Researcher: What surface does the binder cover on the target, the LPS export protein LptC from Nitrospirota?

Modeller: It covers the end of a beta sheet, pairing with exposed strand edges and lying over the hydrophobic side chains between them. All structures and outcomes here are model predictions, untested by experiment.

Researcher: The target sequence is: MLFFGNNRETEKDLLFKGNSFIDGLRIVHKKDGKNVWTLNAKRADFAESEDKARLRNVAITVENKEMTIHADNGLYDMESRNLTLNGRITAVAKDYTIIADSMEWDQSREEMKTKGDVKVESKKFNVEGSGMEVNSEQKVRILKDVKATFYH

The starting minibinder is: MKIEFKDSSGDKLDELELKDGPLVIEPVDEDNFIFRFEYKGKKFKINADDLTLESEDGKVKLPKLEEE

Predicted complex (target, then binder):
């Protein structure tokens, strides 16, 4: 018989001893009763000592931005709810796409960062650079080696 | 930092070559963005929808207007 936590509505809350795994992990993060993001992974491997899940083939839906993020691999910290994504990362929104090799999500600050190369592509512009920071107000800073192209 | 302006065919209209660091992208509305940077001690912004370039001292030449 499975037991569900009170603060989660669609999360699989399976407890495993030692090194365990789940095929088809789904995590829903809510704030003020609304879905903020939903994470799906084809596979999650759990390490008891670190309270972390190693994820493969990650897809994240960000509800308030109508954005879907894909990554090859991730590391989800179940205590802090911080997320690190690695491999080829694509975030597809309505009007633009972000491409990066890594992203780090800080849940408590609602901020996202990458230290590597980043591209932001749209019909109206393309931006490339090294390093990116996104704050809780959705302001994006591209830090270094910036090349921006605007199409008329 | 390098900022290029191109037409829909990919032909270059103009470019700015600036000191490095940072380009700030701010949403204005759900589908519109403002791009901010500094150049020669002045703050500039570009509106992505109409390619309007403004400095803190007022509007500056647009790449399209400079060609005409």
């Amino acid at each position: 018989m499975l037991f569900f936590g009170n603060n989660r509505e669609t999360e699989k809350d399976l407890l495993f001893k030692g090194n365990s795994f789940i095929d088809g992990l789904r995590i829903v993060h809510k704030k003020d009763g609304k879905n903020v993001w939903t994470l799906n992974a084809k596979r999650a491997d759990f390490a008891e000592s670190e309270d972390k899940a190693r994820l493969r083939n990650v897809a994240i839906t960000v509800e308030n931005k109508e954005m879907t993020i894909h990554a090859d691999n991730g590391l989800y910290d179940m205590e802090s709810r911080n997320l690190t994504l690695n491999g080829r990362i694509t975030a597809v929104a309505k009007d633009y796409t972000i491409i990066a090799d890594s992203m780090e999500w800080d849940q408590s600050r609602e901020e996202m960062k990458t230290k590597g190369d980043v591209k932001v592509e749209s019909k109206k512009f393309n931006v490339e650079g090294s390093g990116m920071e996104v704050n809780s107000e959705q302001k994006v800073r591209i830090l270094k080696d910036v090349k921006a192209t605007f199409y008329h | 930092m390098k900022i290029e302006f191109k037409d829909s065919s990919g032909d270059k209209l103009d470019e700015l070559e600036l000191k490095d660091g940072p380009l700030v992208i701010e949403p204005v509305d759900e589908d519109n963005f403002i791009f901010r940077f500094e150049y020669k001690g002045k703050k500039f912004k570009i509106n992505a929808d109409d390619l309007t370039l403004e400095s803190e001292d007022g509007k500056v030449k647009l790449p399209k207007l400079e060609e005409e």

Modeller: Residues numbered up to 68 here are the binder's, and all higher numbers are the target's. Each trial is compared with the baseline, the best design so far.

Researcher: The first trial makes Glu4Lys and Leu51Glu. Glu4 pairs its backbone with Ala148 and Phe150 and touches Thr149, while Leu51 rests on Phe150 and His152. What happens?

Modeller: The pair is predicted to be tolerated, without gain, so the baseline stays. Glu51 leaves the interface, but Lys4 keeps the same contacts, probably because backbone pairing does not depend on side-chain charge.

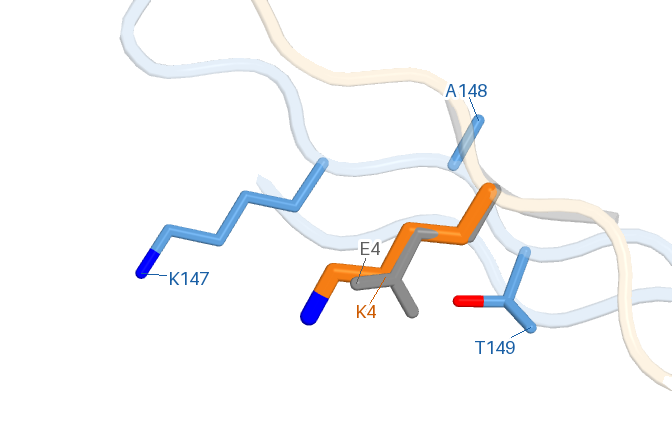
Glu4Lys beside Lys147, Ala148 and Thr149, with the old side chain gray, the new one orange and target residues blue. The close-ups each come from a single predicted structure, whose polar contacts are dashed; the text goes by what most predictions agree on, which may be fewer bonds.

Researcher: What about Asp31Thr, Phe33Tyr and Asp49Asn? Asp31 sits near the like-charged Asp95, Phe33 lies against Tyr96 and Phe125, and Asp49 forms a salt bridge with Lys124.

Modeller: This scores level with the baseline and is not kept. Thr31 touches Asp95, Tyr33 retains the aromatic packing, and Asn49 hydrogen-bonds to Lys124. Losing a repulsion and a salt bridge together may balance out.

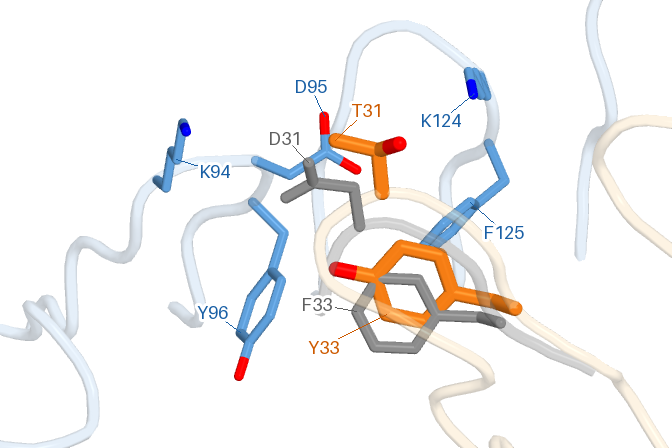
Phe33Tyr and Asp31Thr near Asp95, Tyr96 and Phe125.

Researcher: Next come Lys2Glu, Leu23Trp and Ile25Thr. Lys2 pairs with Val146 and Ala148. In strand 3, Leu23 pairs with Ile142 and contacts Val127 and Val146, while Ile25 pairs with and touches Val140.

Modeller: The modelled interface deteriorates, leaving no reliable binding arrangement, and the edits are dropped. Tryptophan may be too bulky, or threonine too polar, for this hydrophobic surface, though Glu2 could also contribute.

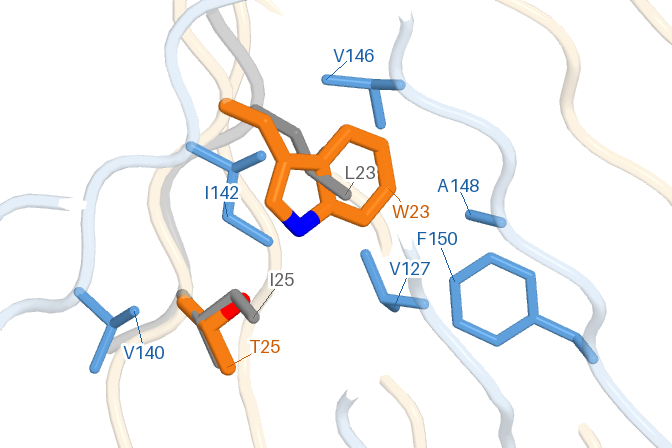
Leu23Trp and Ile25Thr among Val127, Val140, Ile142 and Val146.

Researcher: How do Glu4Asp, Leu23Phe and Phe33Ile fare, in the strand positions facing Thr149, Val127 and Tyr96 respectively?

Modeller: They are predicted to be tolerated, and the baseline stands. Asp4 and Ile33 preserve the old contacts, and Phe23 reaches further, to Ala148 and Phe150. Positions 23 and 33 seem to accept more than one hydrophobic shape.

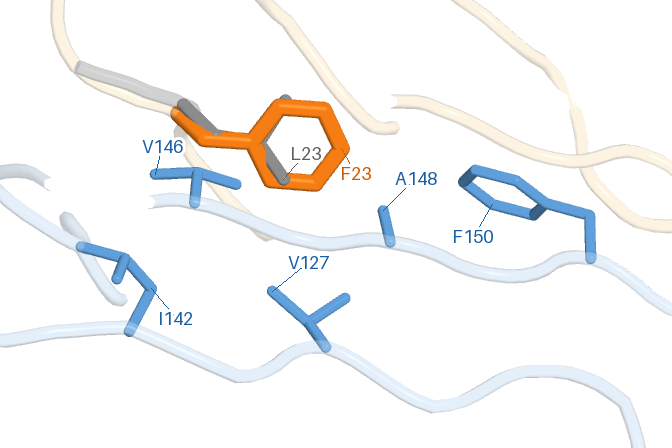
Leu23Phe with Val127, Val146, Ala148 and Phe150.

Researcher: And Ile3Thr with Leu13His? Ile3 lies on Ala148 and Phe150, whereas Leu13 only grazes His152.

Modeller: The variant scores about the same and is set aside, but the binder shifts. Thr3 loses contact, His13 meets Thr149 and Tyr151, and binder residues 14, 16 and 18 take up pairing with the target's edge. One strand apparently substitutes for another.

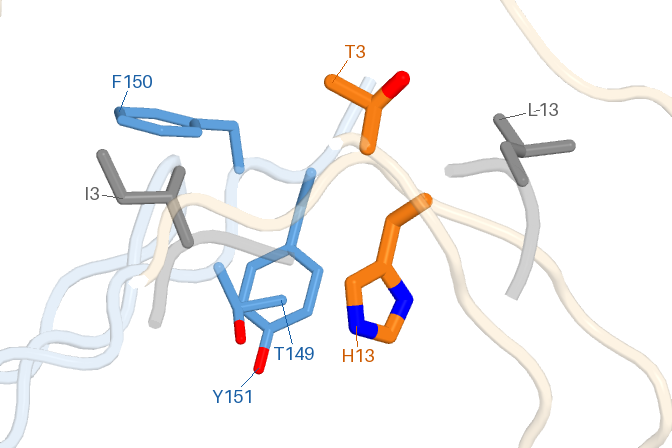
Leu13His and Ile3Thr near Thr149, Phe150 and Tyr151, with the old binder laid onto the new pose.

Researcher: Now Ile3Leu changes that same neighbour of Ala148 and Phe150, and Glu66Gln changes a helix residue away from the interface.

Modeller: This scores above the baseline and replaces it. Leu3 touches only Phe150 and Gln66 touches no target residue, but Ile25 gains Val120 and Phe125, and Asp31 makes a backbone hydrogen bond to Asp95. The binder may settle better, though neither edit can be credited alone.

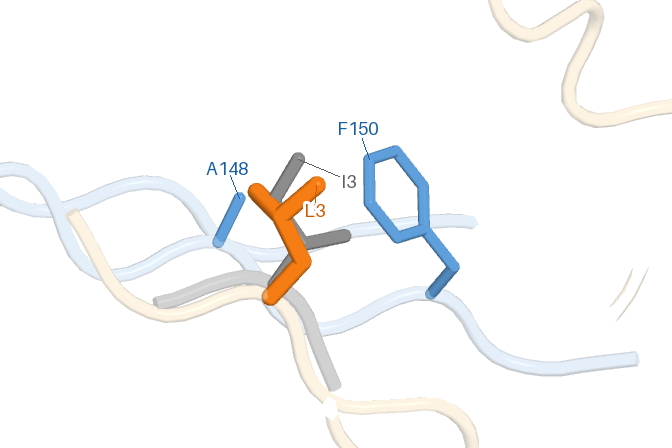
Ile3Leu beside Ala148 and Phe150.

Researcher: What of Glu4Asp with Ile25Met? Glu4 now hydrogen-bonds to Thr149, and Ile25 contacts Val120, Phe125, Val127 and Val140.

Modeller: The modelled interface is essentially unchanged in quality, so neither is kept. Asp4 loses that hydrogen bond and Met25 loses Val127. The backbone pairing and most hydrophobic packing survive, which probably suffices.

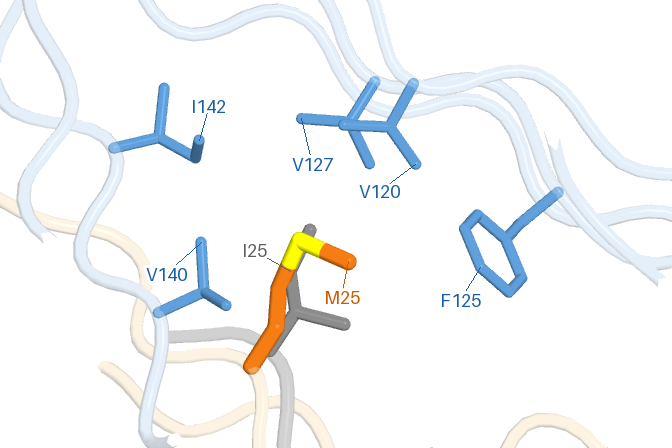
Ile25Met among Val120, Phe125, Val127 and Val140.

Researcher: Then there are Ala48Tyr and Thr52Tyr. Ala48 just brushes His152, and Thr52 has no lasting target contact.

Modeller: Both together are predicted to be tolerated, with no change of baseline. Tyr48 reaches Phe150, Tyr52 stays clear, and the salt bridge from Asp49 to Lys124 disappears, perhaps offsetting the added packing.

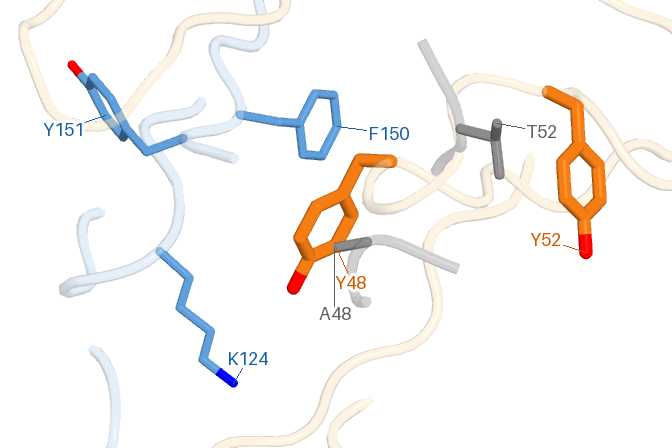
Ala48Tyr and Thr52Tyr with Lys124, Phe150 and Tyr151, the old binder laid onto the new pose.

Researcher: How about Lys2Arg and Phe35His? Lys2 pairs with Val146 and Ala148, and Phe35, in strand 4, contacts Phe125 and Phe150.

Modeller: The combination is predicted to be advantageous and becomes the baseline. Arg2 keeps the pairing, and His35 still offers a flat ring to both phenylalanines. Leu13 gains His152 while some other contacts fade, so the contacts don't clearly explain the gain.

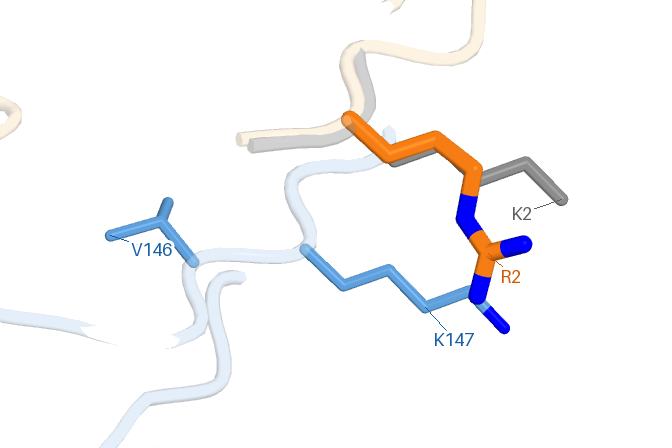
Lys2Arg beside Val146 and Lys147.

Researcher: Consider Glu4Arg, Pro22Arg and Leu23Asp. Glu4 faces Thr149, Pro22 rests on Arg141 and Leu143, and Leu23 on Val127 and Val146.

Modeller: The modelled interface deteriorates sharply, with no dependable placement, and the baseline stays. Asp23 would bury a charge among valines, and Arg22 could repel Arg141. Arg4 is less suspect, since lysine is tolerated there.

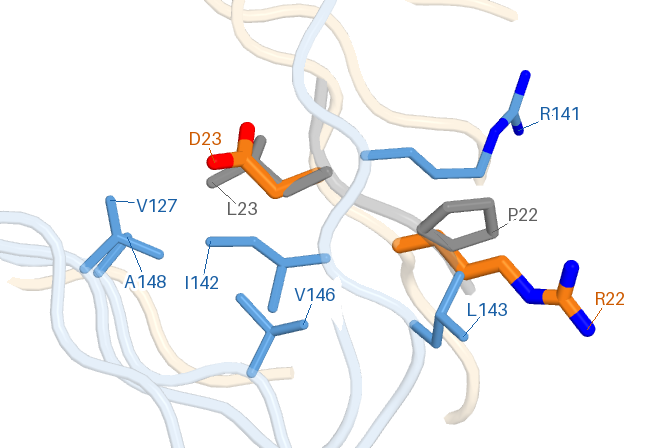
Leu23Asp and Pro22Arg near Val127, Arg141, Leu143 and Val146.

Researcher: What follows from Phe33Met with His35Lys? Phe33 touches Asp95, Tyr96 and Phe125, and His35 touches Phe125 and Phe150.

Modeller: This scores far below the baseline and is discarded, with no trustworthy complex to inspect. Since isoleucine is tolerated at 33, the likelier cause is lysine's charge against the phenylalanines, although losing both rings may matter.

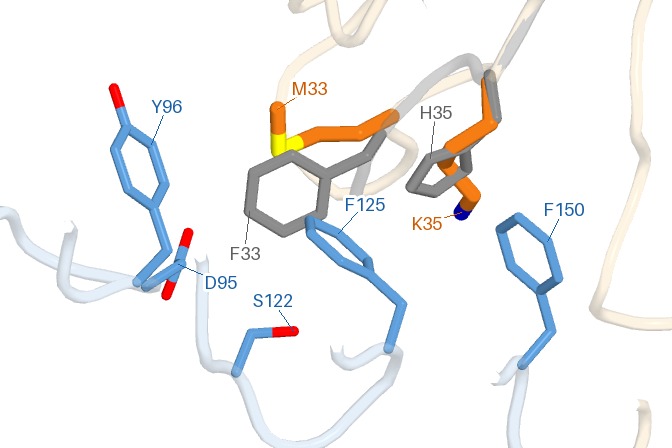
Phe33Met and His35Lys near Tyr96, Phe125 and Phe150.

Researcher: And Met1Arg, Leu3Arg and Phe33Arg? Met1 lies on Val146, Leu3 now skims Ala148 and Phe150, and Phe33 sits against Tyr96 and Phe125.

Modeller: They are predicted to be severely damaging and are not kept. The binder cannot be placed with confidence, plausibly because three charged groups now face largely hydrophobic surface. Their separate effects are unknown.

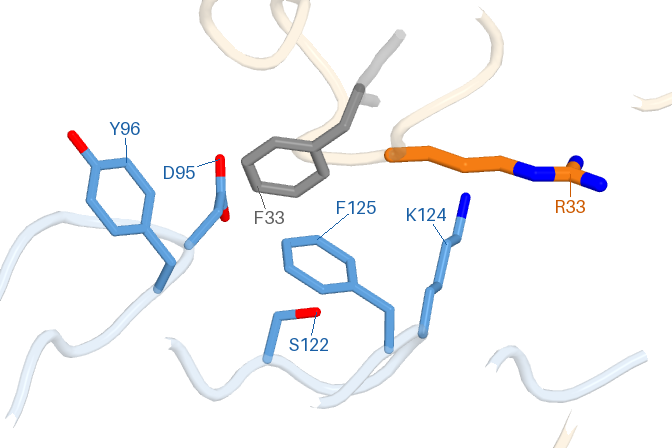
Phe33Arg near Asp95, Tyr96 and Phe125, with the variant laid onto the earlier design's pose.

Researcher: Next are Arg2Lys and Asp49Lys. Arg2 pairs with Val146 and Ala148, and Asp49 now makes a backbone hydrogen bond to His152.

Modeller: The pair scores below the baseline, which stays. Lys2 holds the pairing, but Lys49 loses contact and Leu13 leaves His152. A positive charge near Lys124 may be unwelcome, or arginine may simply suit position 2 better.

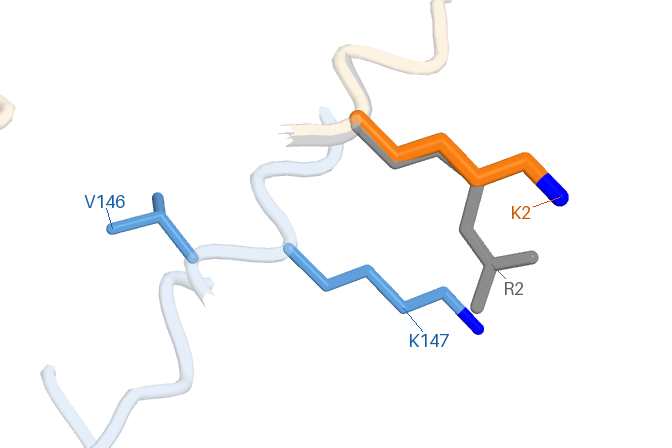
Arg2Lys beside Val146 and Lys147.

Researcher: What about Gly21Val and Leu51Gln? Gly21, in a loop, lightly touches Ile142, Leu143 and Val146, and Leu51 rests on His152.

Modeller: The modelled interface improves, and both edits carry forward. Val21 only grazes Val146 and Gln51 only grazes His152, while Val24 regains contact with Arg141. Such small changes leave the reason unclear.

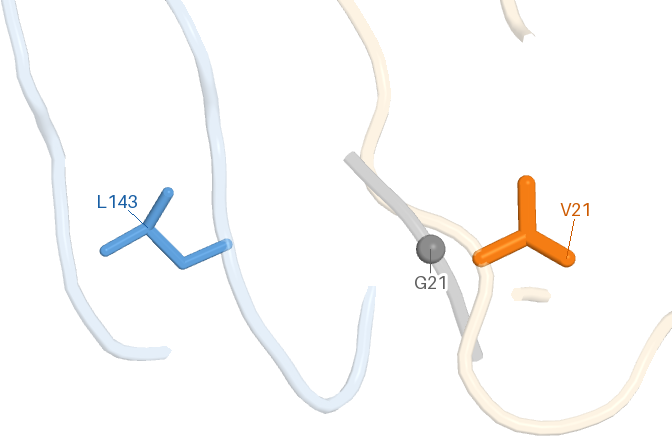
Gly21Val near Leu143.

Researcher: Take Asp31Gly, Lys61Leu and Glu67Asn. Asp31 has a backbone hydrogen bond to Asp95, sits near its charge, and forms a salt bridge with Lys124. The other two make no steady target contact.

Modeller: This set scores above the baseline and takes its place. Gly31 keeps the hydrogen bond and sheds both the repulsion and the salt bridge. Threonine also removes that charge without a net gain in its trial, so glycine's flexibility may matter, as may Leu61 and Asn67, though both remain off the interface.

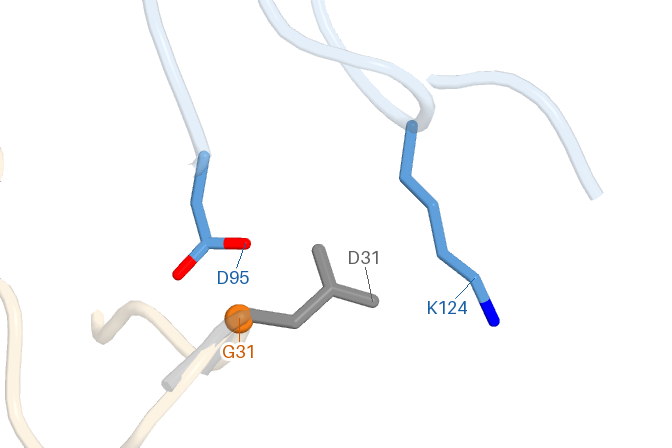
Asp31Gly near Asp95 and Lys124.

Researcher: And Arg2Tyr, Leu23Met and Asp49Gln? Arg2 pairs with the strand edge, Leu23 contacts Val127 and Val146, and Asp49 now hardly touches His152.

Modeller: They are predicted to be tolerated but not advantageous, so the baseline holds. Tyr2 adds Lys147, Met23 extends to Ala148 and Phe150, and Gln49 brushes Lys124. As with Phe23, wider contact brings no net gain, suggesting leucine is already enough.

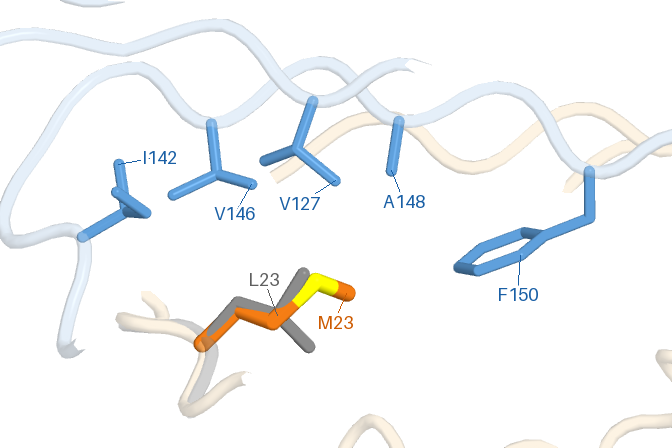
Leu23Met with Val127, Val146, Ala148 and Phe150.

Researcher: Which design is best overall?

Modeller: The one carrying Lys2Arg, Ile3Leu, Gly21Val, Asp31Gly, Phe35His, Leu51Gln, Lys61Leu, Glu66Gln and Glu67Asn. It scores far above the start, with a confidently predicted interface.

Its sequence is: MRLEFKDSSGDKLDELELKDVPLVIEPVDEGNFIHRFEYKGKKFKINADDQTLESEDGKVLLPKLQNE

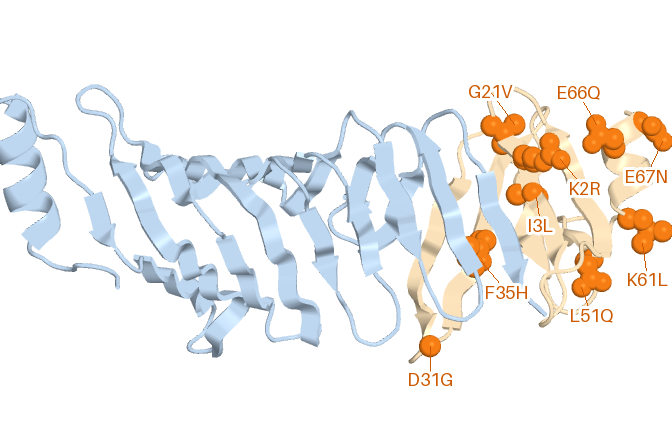
The final complex, with the target pale blue, the binder pale orange and side chains that differ from the start as orange spheres.

Researcher: So what does this target want from a binder?

Modeller: The predictions favor backbone pairing along both strand edges: binder positions 2, 4 and 6 with the stretch from Val146 to His152, and positions 23 and 25 with Ile142 and Val140. Side chains at 2 and 4 can vary considerably.

Between those edges, they favor hydrophobic cover for Val120, Phe125, Val127, Val146 and Phe150. That means leucine, methionine or phenylalanine at 23, isoleucine or methionine at 25, phenylalanine, tyrosine or isoleucine at 33 beside Tyr96, and a ring such as histidine or phenylalanine at 35. Phe5 and Ile46 also cover Phe150, though no trial varies them. Glycine at 31 suits the best design, keeping the backbone bond to Asp95.

The main thing to avoid appears to be charge at 23, 33 or 35. Tryptophan at 23 with threonine at 25 also looks risky, as does lysine at 49. All these warnings come from combined edits, so the individual culprits are inferred.